The target is the NadR/Ttd14 AAA domain-containing protein from a Crocinitomicaceae bacterium.

Target sequence: MVNPVIRIAISGIESTGKTTLTAALAAAISAETAVEVARYDPRVQKETIGLSDLTRLAVAQLEACHAAEQRAEAAEKKIVISDSDSTVIRLWGRWKLRAEVCGLSELEEWADLTLLCAPNIPWEPDPLRSLPDSNDRMELHQLYIDDLRSRNDHPWTLIDGLTQEKRLEQSVRAVQSFRDTSVSNG

Starting minibinder sequence: SRERRFRRKVRLLLVLLQVAVMDHGGEIDPEAARELLRQIQRIFDMPDDEVADSLERLLDAVEEHFAGNPEAQRLVAKGRRLLEQFRADAAR

Predicted complex (target, then binder):
Amino acid sequence: MVNPVIRIAISGIESTGKTTLTAALAAAISAETAVEVARYDPRVQKETIGLSDLTRLAVAQLEACHAAEQRAEAAEKKIVISDSDSTVIRLWGRWKLRAEVCGLSELEEWADLTLLCAPNIPWEPDPLRSLPDSNDRMELHQLYIDDLRSRNDHPWTLIDGLTQEKRLEQSVRAVQSFRDTSVSNG
Amino acid sequence: SRERRFRRKVRLLLVLLQVAVMDHGGEIDPEAARELLRQIQRIFDMPDDEVADSLERLLDAVEEHFAGNPEAQRLVAKGRRLLEQFRADAAR
């Protein structure tokens, strides 16, 4: 079966503008979106989430992605964008719970292209809060890069523009470049 | 494509069943919980044409062992609906 849509994941650590970029990119390239389901999960909100709950979140995120594909098909759109991905959940488990999350392979395999948001945008500047956390944020960002690099032949692009406008431009170009390469092969 | 779509939905259900058994396995005999997890893994690895019958047997076992567990029963119901839809489509 030929997959009728291109599937893009927006990845990155907290407070890097993933959700804003997802919405702006979807508008610019006429894509459907899957929201980050974790934002609306009561266990996340109550900080009672356990390791098996991260697996449930991964399944819920993939279900949101499949629903977005159905909407894209119905609207004759060719692109779906997921706000969040398997790397977010995997590193959540490692960083917060010191454990490996199981059951991530289906979500990991969903994306054709991953756009990784770097933590270098002055989105909501707070010099006191940003300064104490800068090294930890860059350390965690490097773990995202390492995870993406460990996946052989999986395309990904760093999104590190210093403004929302530049990040959108980067993202549009990355998607266009991916489409050009994929169309010539198929 | 009908079989491919069915297998995809089954794989997601199996992931959810796996975590439910791991979370609630203390409610049942430990060897029964381990056997359920082995059955789930076998279905992951199984040829597509054997999946429906094996899933039905797994759902029967989960329903029996977890009769009082609402999460497990919701997953069993979801799985039975998937089987019904798949078999109805095959009969056309």
């Amino acid at each position: 079966m030929v997959n009728p849509v291109i599937r893009i994941a927006i990845s990155g650590i907290e407070s890097t503008g993933k959700t804003t970029l997802t919405a702006a990119l979807a508008a610019a390239i006429s894509a459907e979106t899957a929201v980050e389901v974790a934002r609306y999960d009561p266990r996340v909100q109550k900080e009672t989430i356990g390791l098996s709950d991260l697996t449930r979140l991964a399944v819920a995120q993939l279900e949101a992605c499949h629903a977005a594909e159905q909407r894209a098909e119905a609207a004759e759109k060719k692109i779906v964008i997921s706000d969040s991905d398997s790397t977010v959940i995997r590193l959540w488990g490692r960083w917060k719970l010191r454990a490996e999350v199981c059951g991530l392979s289906e979500l990991e395999e969903w994306a054709d292209l991953t756009l990784l948001c770097a933590p270098n945008i002055p989105w909501e500047p707070d010099p006191l809060r940003s300064l104490p956390d800068s090294n930890d944020r860059m350390e965690l960002h490097q773990l995202y890069i390492d995870d993406l690099r460990s996946r052989n032949d999986h395309p990904w692009t760093l999104i590190d523009g210093l403004t929302q406008e530049k990040r959108l431009e980067q993202s549009v170009r990355a998607v266009q470049s991916f489409r050009d390469t994929s169309v010539s092969n198929g | 494509s009908r079989e491919r779509r069915f297998r995809r939905k089954v794989r997601l259900l199996l992931v959810l069943l796996q975590v439910a058994v791991m979370d609630h396995g203390g409610e049942i005999d430990p060897e029964a919980a381990r056997e359920l997890l082995r059955q789930i893994q076998r279905i992951f690895d199984m040829p597509d044409d054997e999946v429906a019958d094996s899933l039905e047997r797994l759902l029967d076992a989960v329903e029996e062992h977890f009769a009082g567990n609402p999460e497990a029963q919701r997953l069993v119901a979801k799985g039975r609906r998937l089987l019904e839809q798949f078999r109805a489509d095959a009969a056309r």

Every structure and outcome here is a computed prediction, and none has been confirmed by experiment.

The first trial makes the substitution L16Y in the starting design, our parent until something outranks it. L16, on the binder's first helix, rests against target R56 and V59. Is tyrosine here a good idea or a bad one for binding?

A bad one: predicted binding drops sharply. The variant has no reliable placement on the target, so there are no new contacts to read. Leucine suits a valine and the hydrocarbon stem of an arginine, and a broad phenol ring probably does not fit the same space. The parent stays.

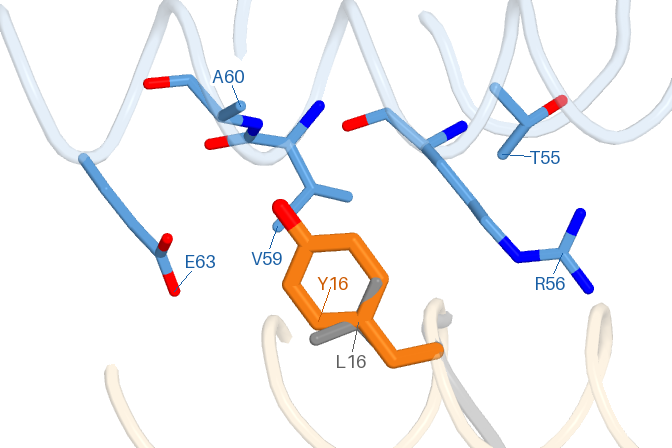
L16Y overlaid on the parent's pose near target R56, V59 and E63, with the old side chain gray, the new one orange and target residues blue. Only one of the repeated predictions is pictured each time, with dashes for its possible hydrogen bonds; the description keeps to bonds found in a majority of the models.

The second trial pairs R11K with A20M, both on the first helix. R11 lies against target E106 and forms a salt bridge with it, while A20 only grazes target R56. Could you say whether this is a favourable change?

Yes, it is predicted to be favourable, and the variant becomes the parent. K11 loses the salt bridge and just brushes E106, and M20 reaches R56 as faintly as alanine did. These contacts do not explain the gain, and neither substitution can be credited alone.

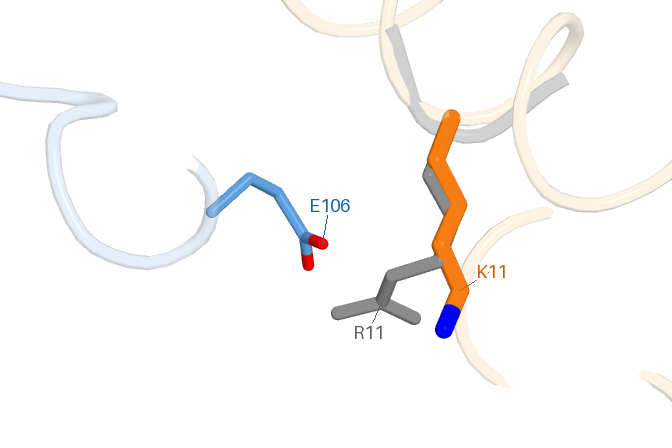
R11K beside target E106.

The third trial combines L16E with K78R. L16 sits against target R56 and V59, and K78, on the binder's fourth helix, makes a salt bridge with target E63. How would you rate the pair: helps, hurts or neutral?

It hurts predicted binding badly, leaving no trustworthy pose. Glutamate might seem a partner for R56, but it also puts a charge against the nonpolar V59. That is a plausible cause, although arginine at 78 may contribute despite keeping the positive charge. Neither is kept.

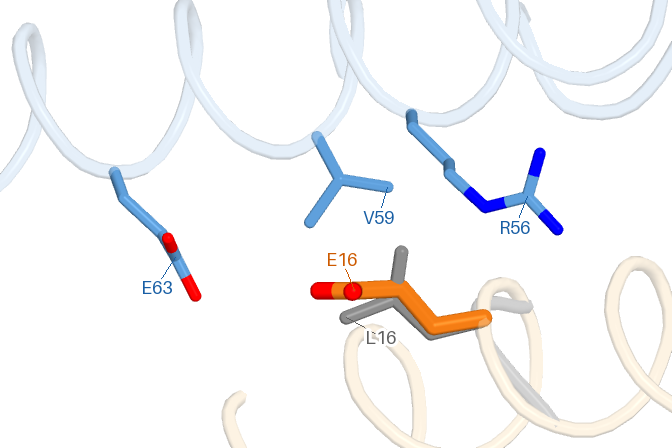
L16E overlaid on the parent's pose, with target R56, V59 and E63.

Next come L12A and K78Y. In the parent, L12 on the first helix nestles against target V59 and L62, and K78 pairs with target E63. Might this variant be expected to bind more poorly?

Yes, far poorer binding is expected, and the parent stands. The variant cannot be placed with confidence. Alanine is probably too short to cover the hydrophobic patch, and tyrosine lacks the charge for a salt bridge, so either loss could matter.

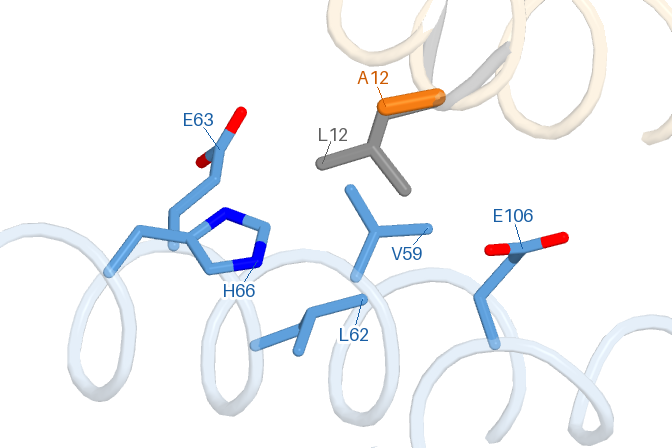
L12A overlaid on the parent's pose, with target V59, L62, E63, H66 and E106.

The fifth trial brings R4D, V15L and K78L. R4, early in the first helix, has no lasting contact with the target, V15 touches target V59, and K78 bridges to target E63. Good idea or bad idea?

Bad idea, with a large fall in predicted affinity, so all three are dropped. D4 still makes no lasting contact, L15 meets target G103 in place of V59, and L78 loses its hold on the target. The missing salt bridge is a reasonable suspect, since leucine offers a carboxylate nothing, but this trial cannot separate it from the other changes.

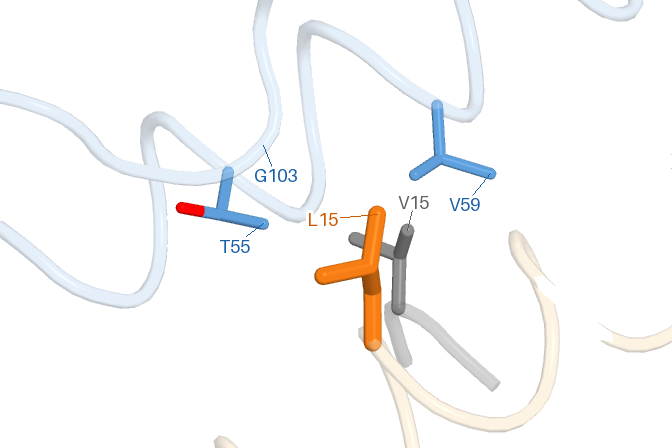
V15L with target T55, V59 and G103.

Now take M20A alone, which reverses one of the inherited substitutions. M20 only skims target R56. Would you call that favourable for binding?

It is predicted to be about neutral, and the parent keeps M20. A20 has no persistent contact with the target. The methionine apparently adds little at this edge of the interface, which also makes it a doubtful explanation for the gain in the second trial.

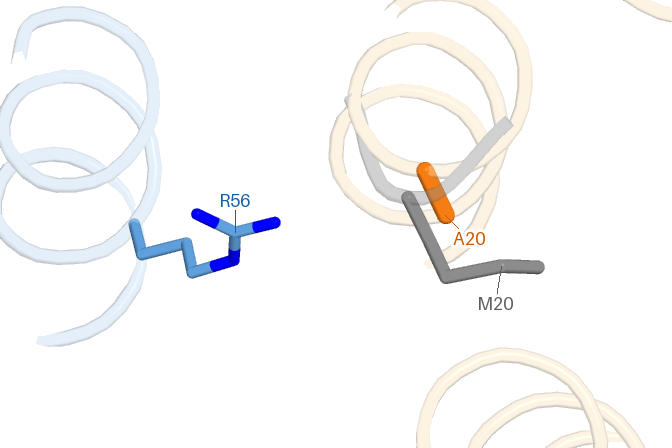
M20A near target R56.

The seventh trial joins R8Q to V15M. On the first helix, R8 leans on target H66, and V15 on target V59. Do these help, hurt or make no difference?

They hurt, and by a wide margin in the prediction. No dependable pose emerges, and the parent is unchanged. Glutamine gives up arginine's reach and charge, while methionine needs more room than valine. Both longer side chains tried at 15 have come in poor variants, which hints at a tight site, but neither was tested alone.

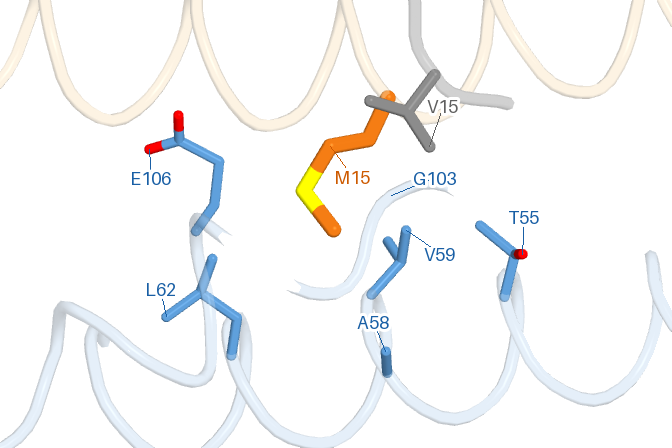
V15M with target T55, V59, L62, G103 and E106.

Consider L16F with M20R. L16 lies on target R56 and V59, and M20 is at the fringe of that same arginine. Should we expect weaker binding?

Yes, much weaker binding is predicted, with no settled position on the target, and both are discarded. Phenylalanine is hydrophobic like leucine, but its ring may be as awkward here as tyrosine's. R20 could also be repelled by the positive charge of target R56.

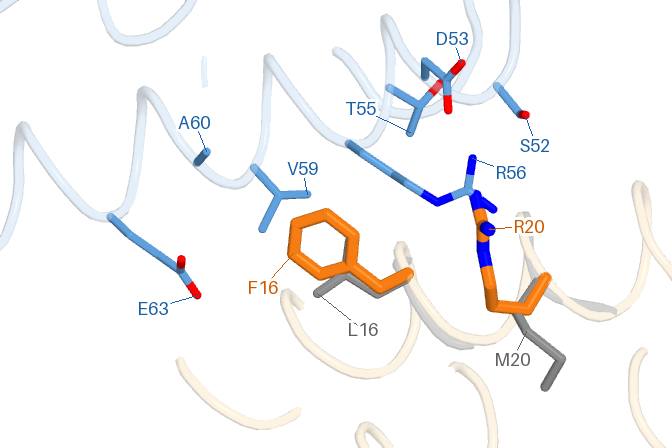
L16F and M20R overlaid on the parent's pose, with target S52, D53, R56 and V59.

The ninth trial makes R5I, K11R and E84A. Neither R5 on the first helix nor E84 on the fourth holds a contact with the target, and K11 just brushes target E106. Is this set a good idea?

It is: predicted affinity rises, and all three pass into the new parent. R11 regains its salt bridge with E106, while I5 and A84 still make no lasting contact. Arginine's long reach and broad charged tip suit a glutamate, so the bridge may help. Yet the second trial improved while losing it, and the other two substitutions could be acting indirectly through the binder's helices.

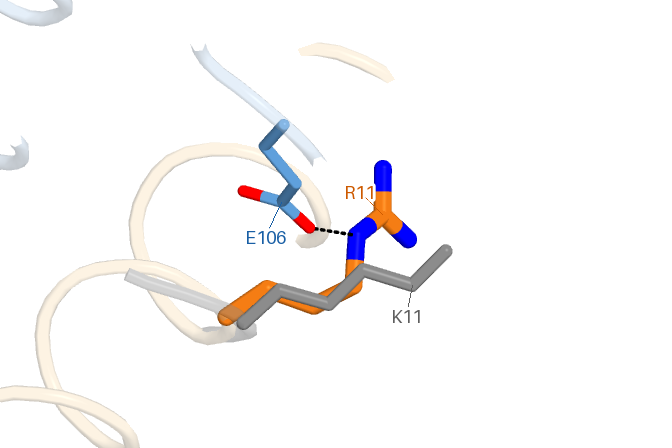
K11R beside target E106.

The tenth trial combines L16F, D23N and K78R. L16 contacts target R56 and V59, and K78 pairs with target E63. D23, farther along the first helix, hydrogen-bonds to target S52 and forms a salt bridge with R56. Could you say whether this combination is favourable?

No, it is predicted to be strongly unfavourable, and the parent remains. The pose is too uncertain to interpret. Asparagine can still make hydrogen bonds but lacks the charge that attracts R56. F16 and R78 have each appeared in a poor variant already, so the blame cannot be assigned.

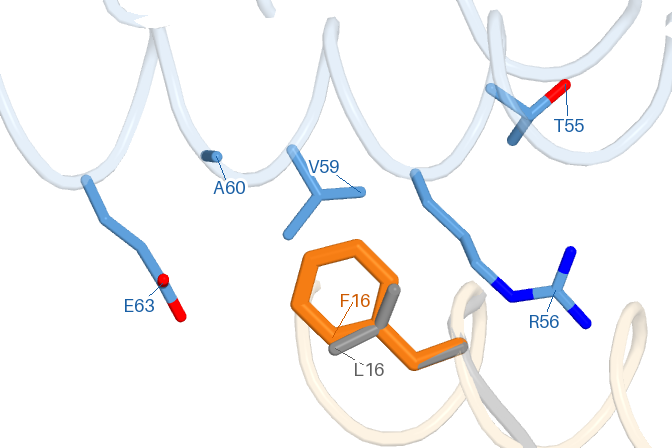
L16F overlaid on the parent's pose, with target T55, R56, V59 and E63.

Next are R11E, V19L and D23E, all on the first helix. R11 bridges to target E106, V19 fits against target S52 and T55, and D23 engages target S52 and R56. Helpful, harmful or neutral?

Very harmful to predicted binding, with no credible pose, so none is retained. E11 would face another negative charge at E106. The other two substitutions keep their chemical character but add length, which may be unwelcome where short side chains already reach the target.

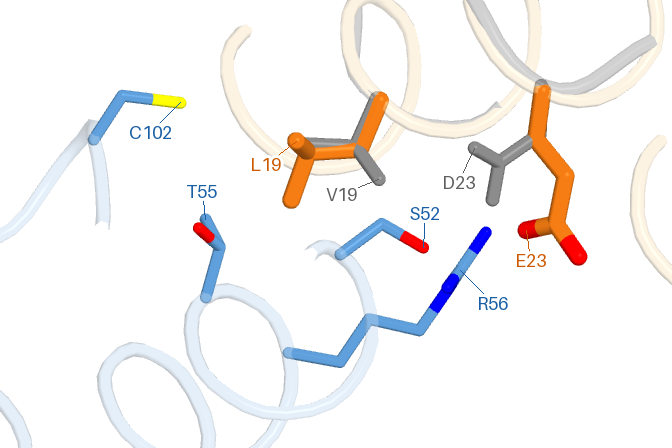
V19L and D23E overlaid on the parent's pose, with target S52, T55, R56 and C102.

The twelfth trial makes R8L, L12V and D23W. In this parent R8 rests on target H66 and hydrogen-bonds to it, L12 covers target V59 and L62, and D23 holds target S52 and R56. Might binding be poorer?

Yes, it is expected to be far poorer, and the parent is kept. The variant finds no convincing placement. Leucine's side chain cannot hydrogen-bond, valine may fall short of the hydrophobic patch, and tryptophan replaces a small charged group with a large ring system. Any of these could be costly.

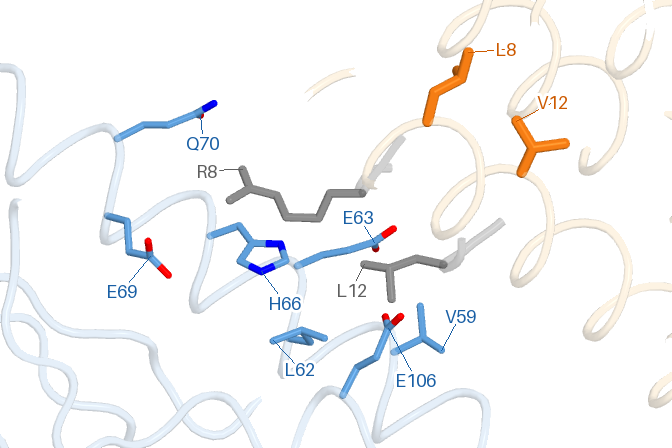
L12V and R8L overlaid on the parent's pose, with target V59, L62, H66 and E106.

Now try R8Y, L12R and M20F together. R8 contacts target H66, L12 lies against target V59 and L62, and M20 grazes target R56. Good for binding, or bad?

Bad: computed binding falls steeply, and the parent holds. Without a reliable pose, we can only note that two aromatic rings arrive and a charge enters beside a nonpolar patch. A result for the three together does not tell us how each would behave alone.

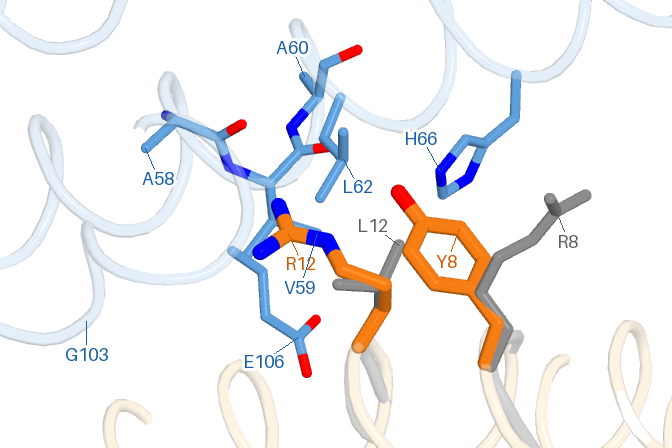
L12R and R8Y overlaid on the parent's pose, with target V59, L62, H66 and E106.

The fourteenth trial uses L16I, V19I and M20Y. L16 meets target R56 and V59, V19 meets target S52 and T55, and M20 lightly touches R56. Would you judge these favourable?

No, the prediction is heavily unfavourable, the placement is uncertain, and nothing carries forward. Isoleucine has the same atoms as leucine but branches closer to the backbone, and it is larger than valine. Shape may therefore matter as much as hydrophobicity at 16 and 19, though the tyrosine at 20 could also be responsible.

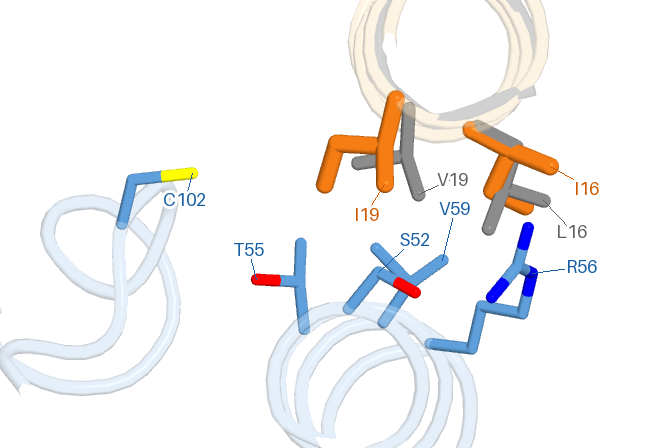
V19I and L16I overlaid on the parent's pose, with target S52, T55, R56 and V59.

The fifteenth trial makes L12R by itself, replacing the leucine that lies against target V59 and L62. How would you rate it: helps, hurts or neutral?

It helps predicted binding, and the variant becomes the parent. R12 keeps the contacts with V59 and L62 and adds a salt bridge to target E108. Its hydrocarbon stem probably stands in for leucine while its charged tip reaches the loop beyond, something alanine and valine could not do.

Its neighbours on the binder shift too. R8 leaves target H66 to lie against E108 and form its own salt bridge there, and V15 moves from target V59 to G103. The poor result in the thirteenth trial thus probably arose from R8Y, M20F or their combination with R12, and tyrosine at 8 could not have made this salt bridge.

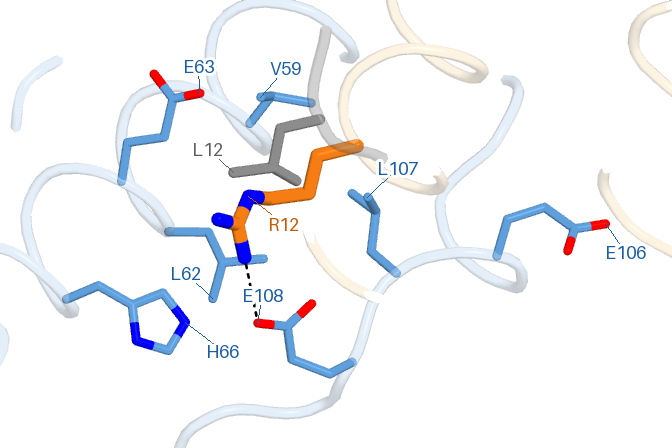
L12R with target V59, L62, E106, L107 and E108.

This last variant is the best overall, with a confidently modelled interface and far better predicted binding than the start. It carries R5I, L12R, A20M and E84A, and position 11 has returned to arginine.

Final sequence: SRERIFRRKVRRLLVLLQVMVMDHGGEIDPEAARELLRQIQRIFDMPDDEVADSLERLLDAVEEHFAGNPEAQRLVAKGRRLLAQFRADAAR

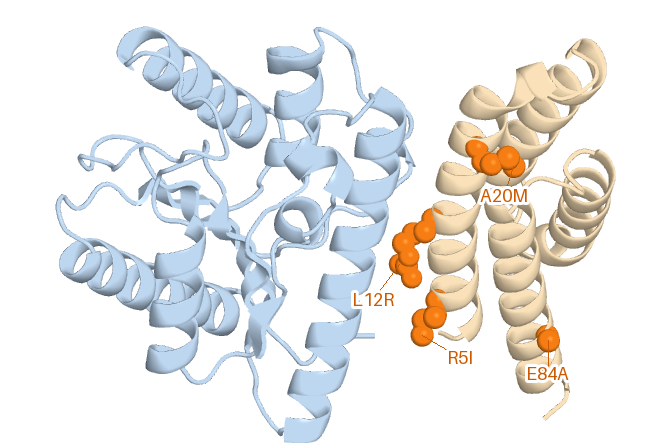
The whole final complex, with the target pale blue, the binder pale orange and the side chains that differ from the start as orange spheres.

So what does this target want from a binder? The predictions favour a helix with a nonpolar middle and charged residues on either side. At one end, binder R8 and R12 pair with target E108 and R11 pairs with target E106, although lysine was tolerated at 11. Position 12 is best served by a long side chain that covers target V59 and L62 and ends in a positive charge.

In the middle, the predictions favour leucine at binder position 16, against target R56 and V59. They favour compact valines at 15, against target G103 and L107, and at 19, against target S52, T55, R56 and C102. Binder Q18 and M22 also touch target C102, and F44 on the second helix touches target E106, but these were never varied.

At the other end, the favoured residue is aspartate at binder position 23, meeting target S52 and R56. From the fourth helix, the untested E71 also pairs with R56, and lysine at 78 pairs with target E63. Binder position 20 accepts alanine or methionine about equally.

The clearest thing to avoid is tyrosine at 16. The predictions also disfavour other replacements there, longer side chains at 15 and 19, shorter ones at 12, a negative charge at 11, rings or arginine at 20, and changes to R8, D23 or K78. These warnings are less certain, because each comes from substitutions made in combination.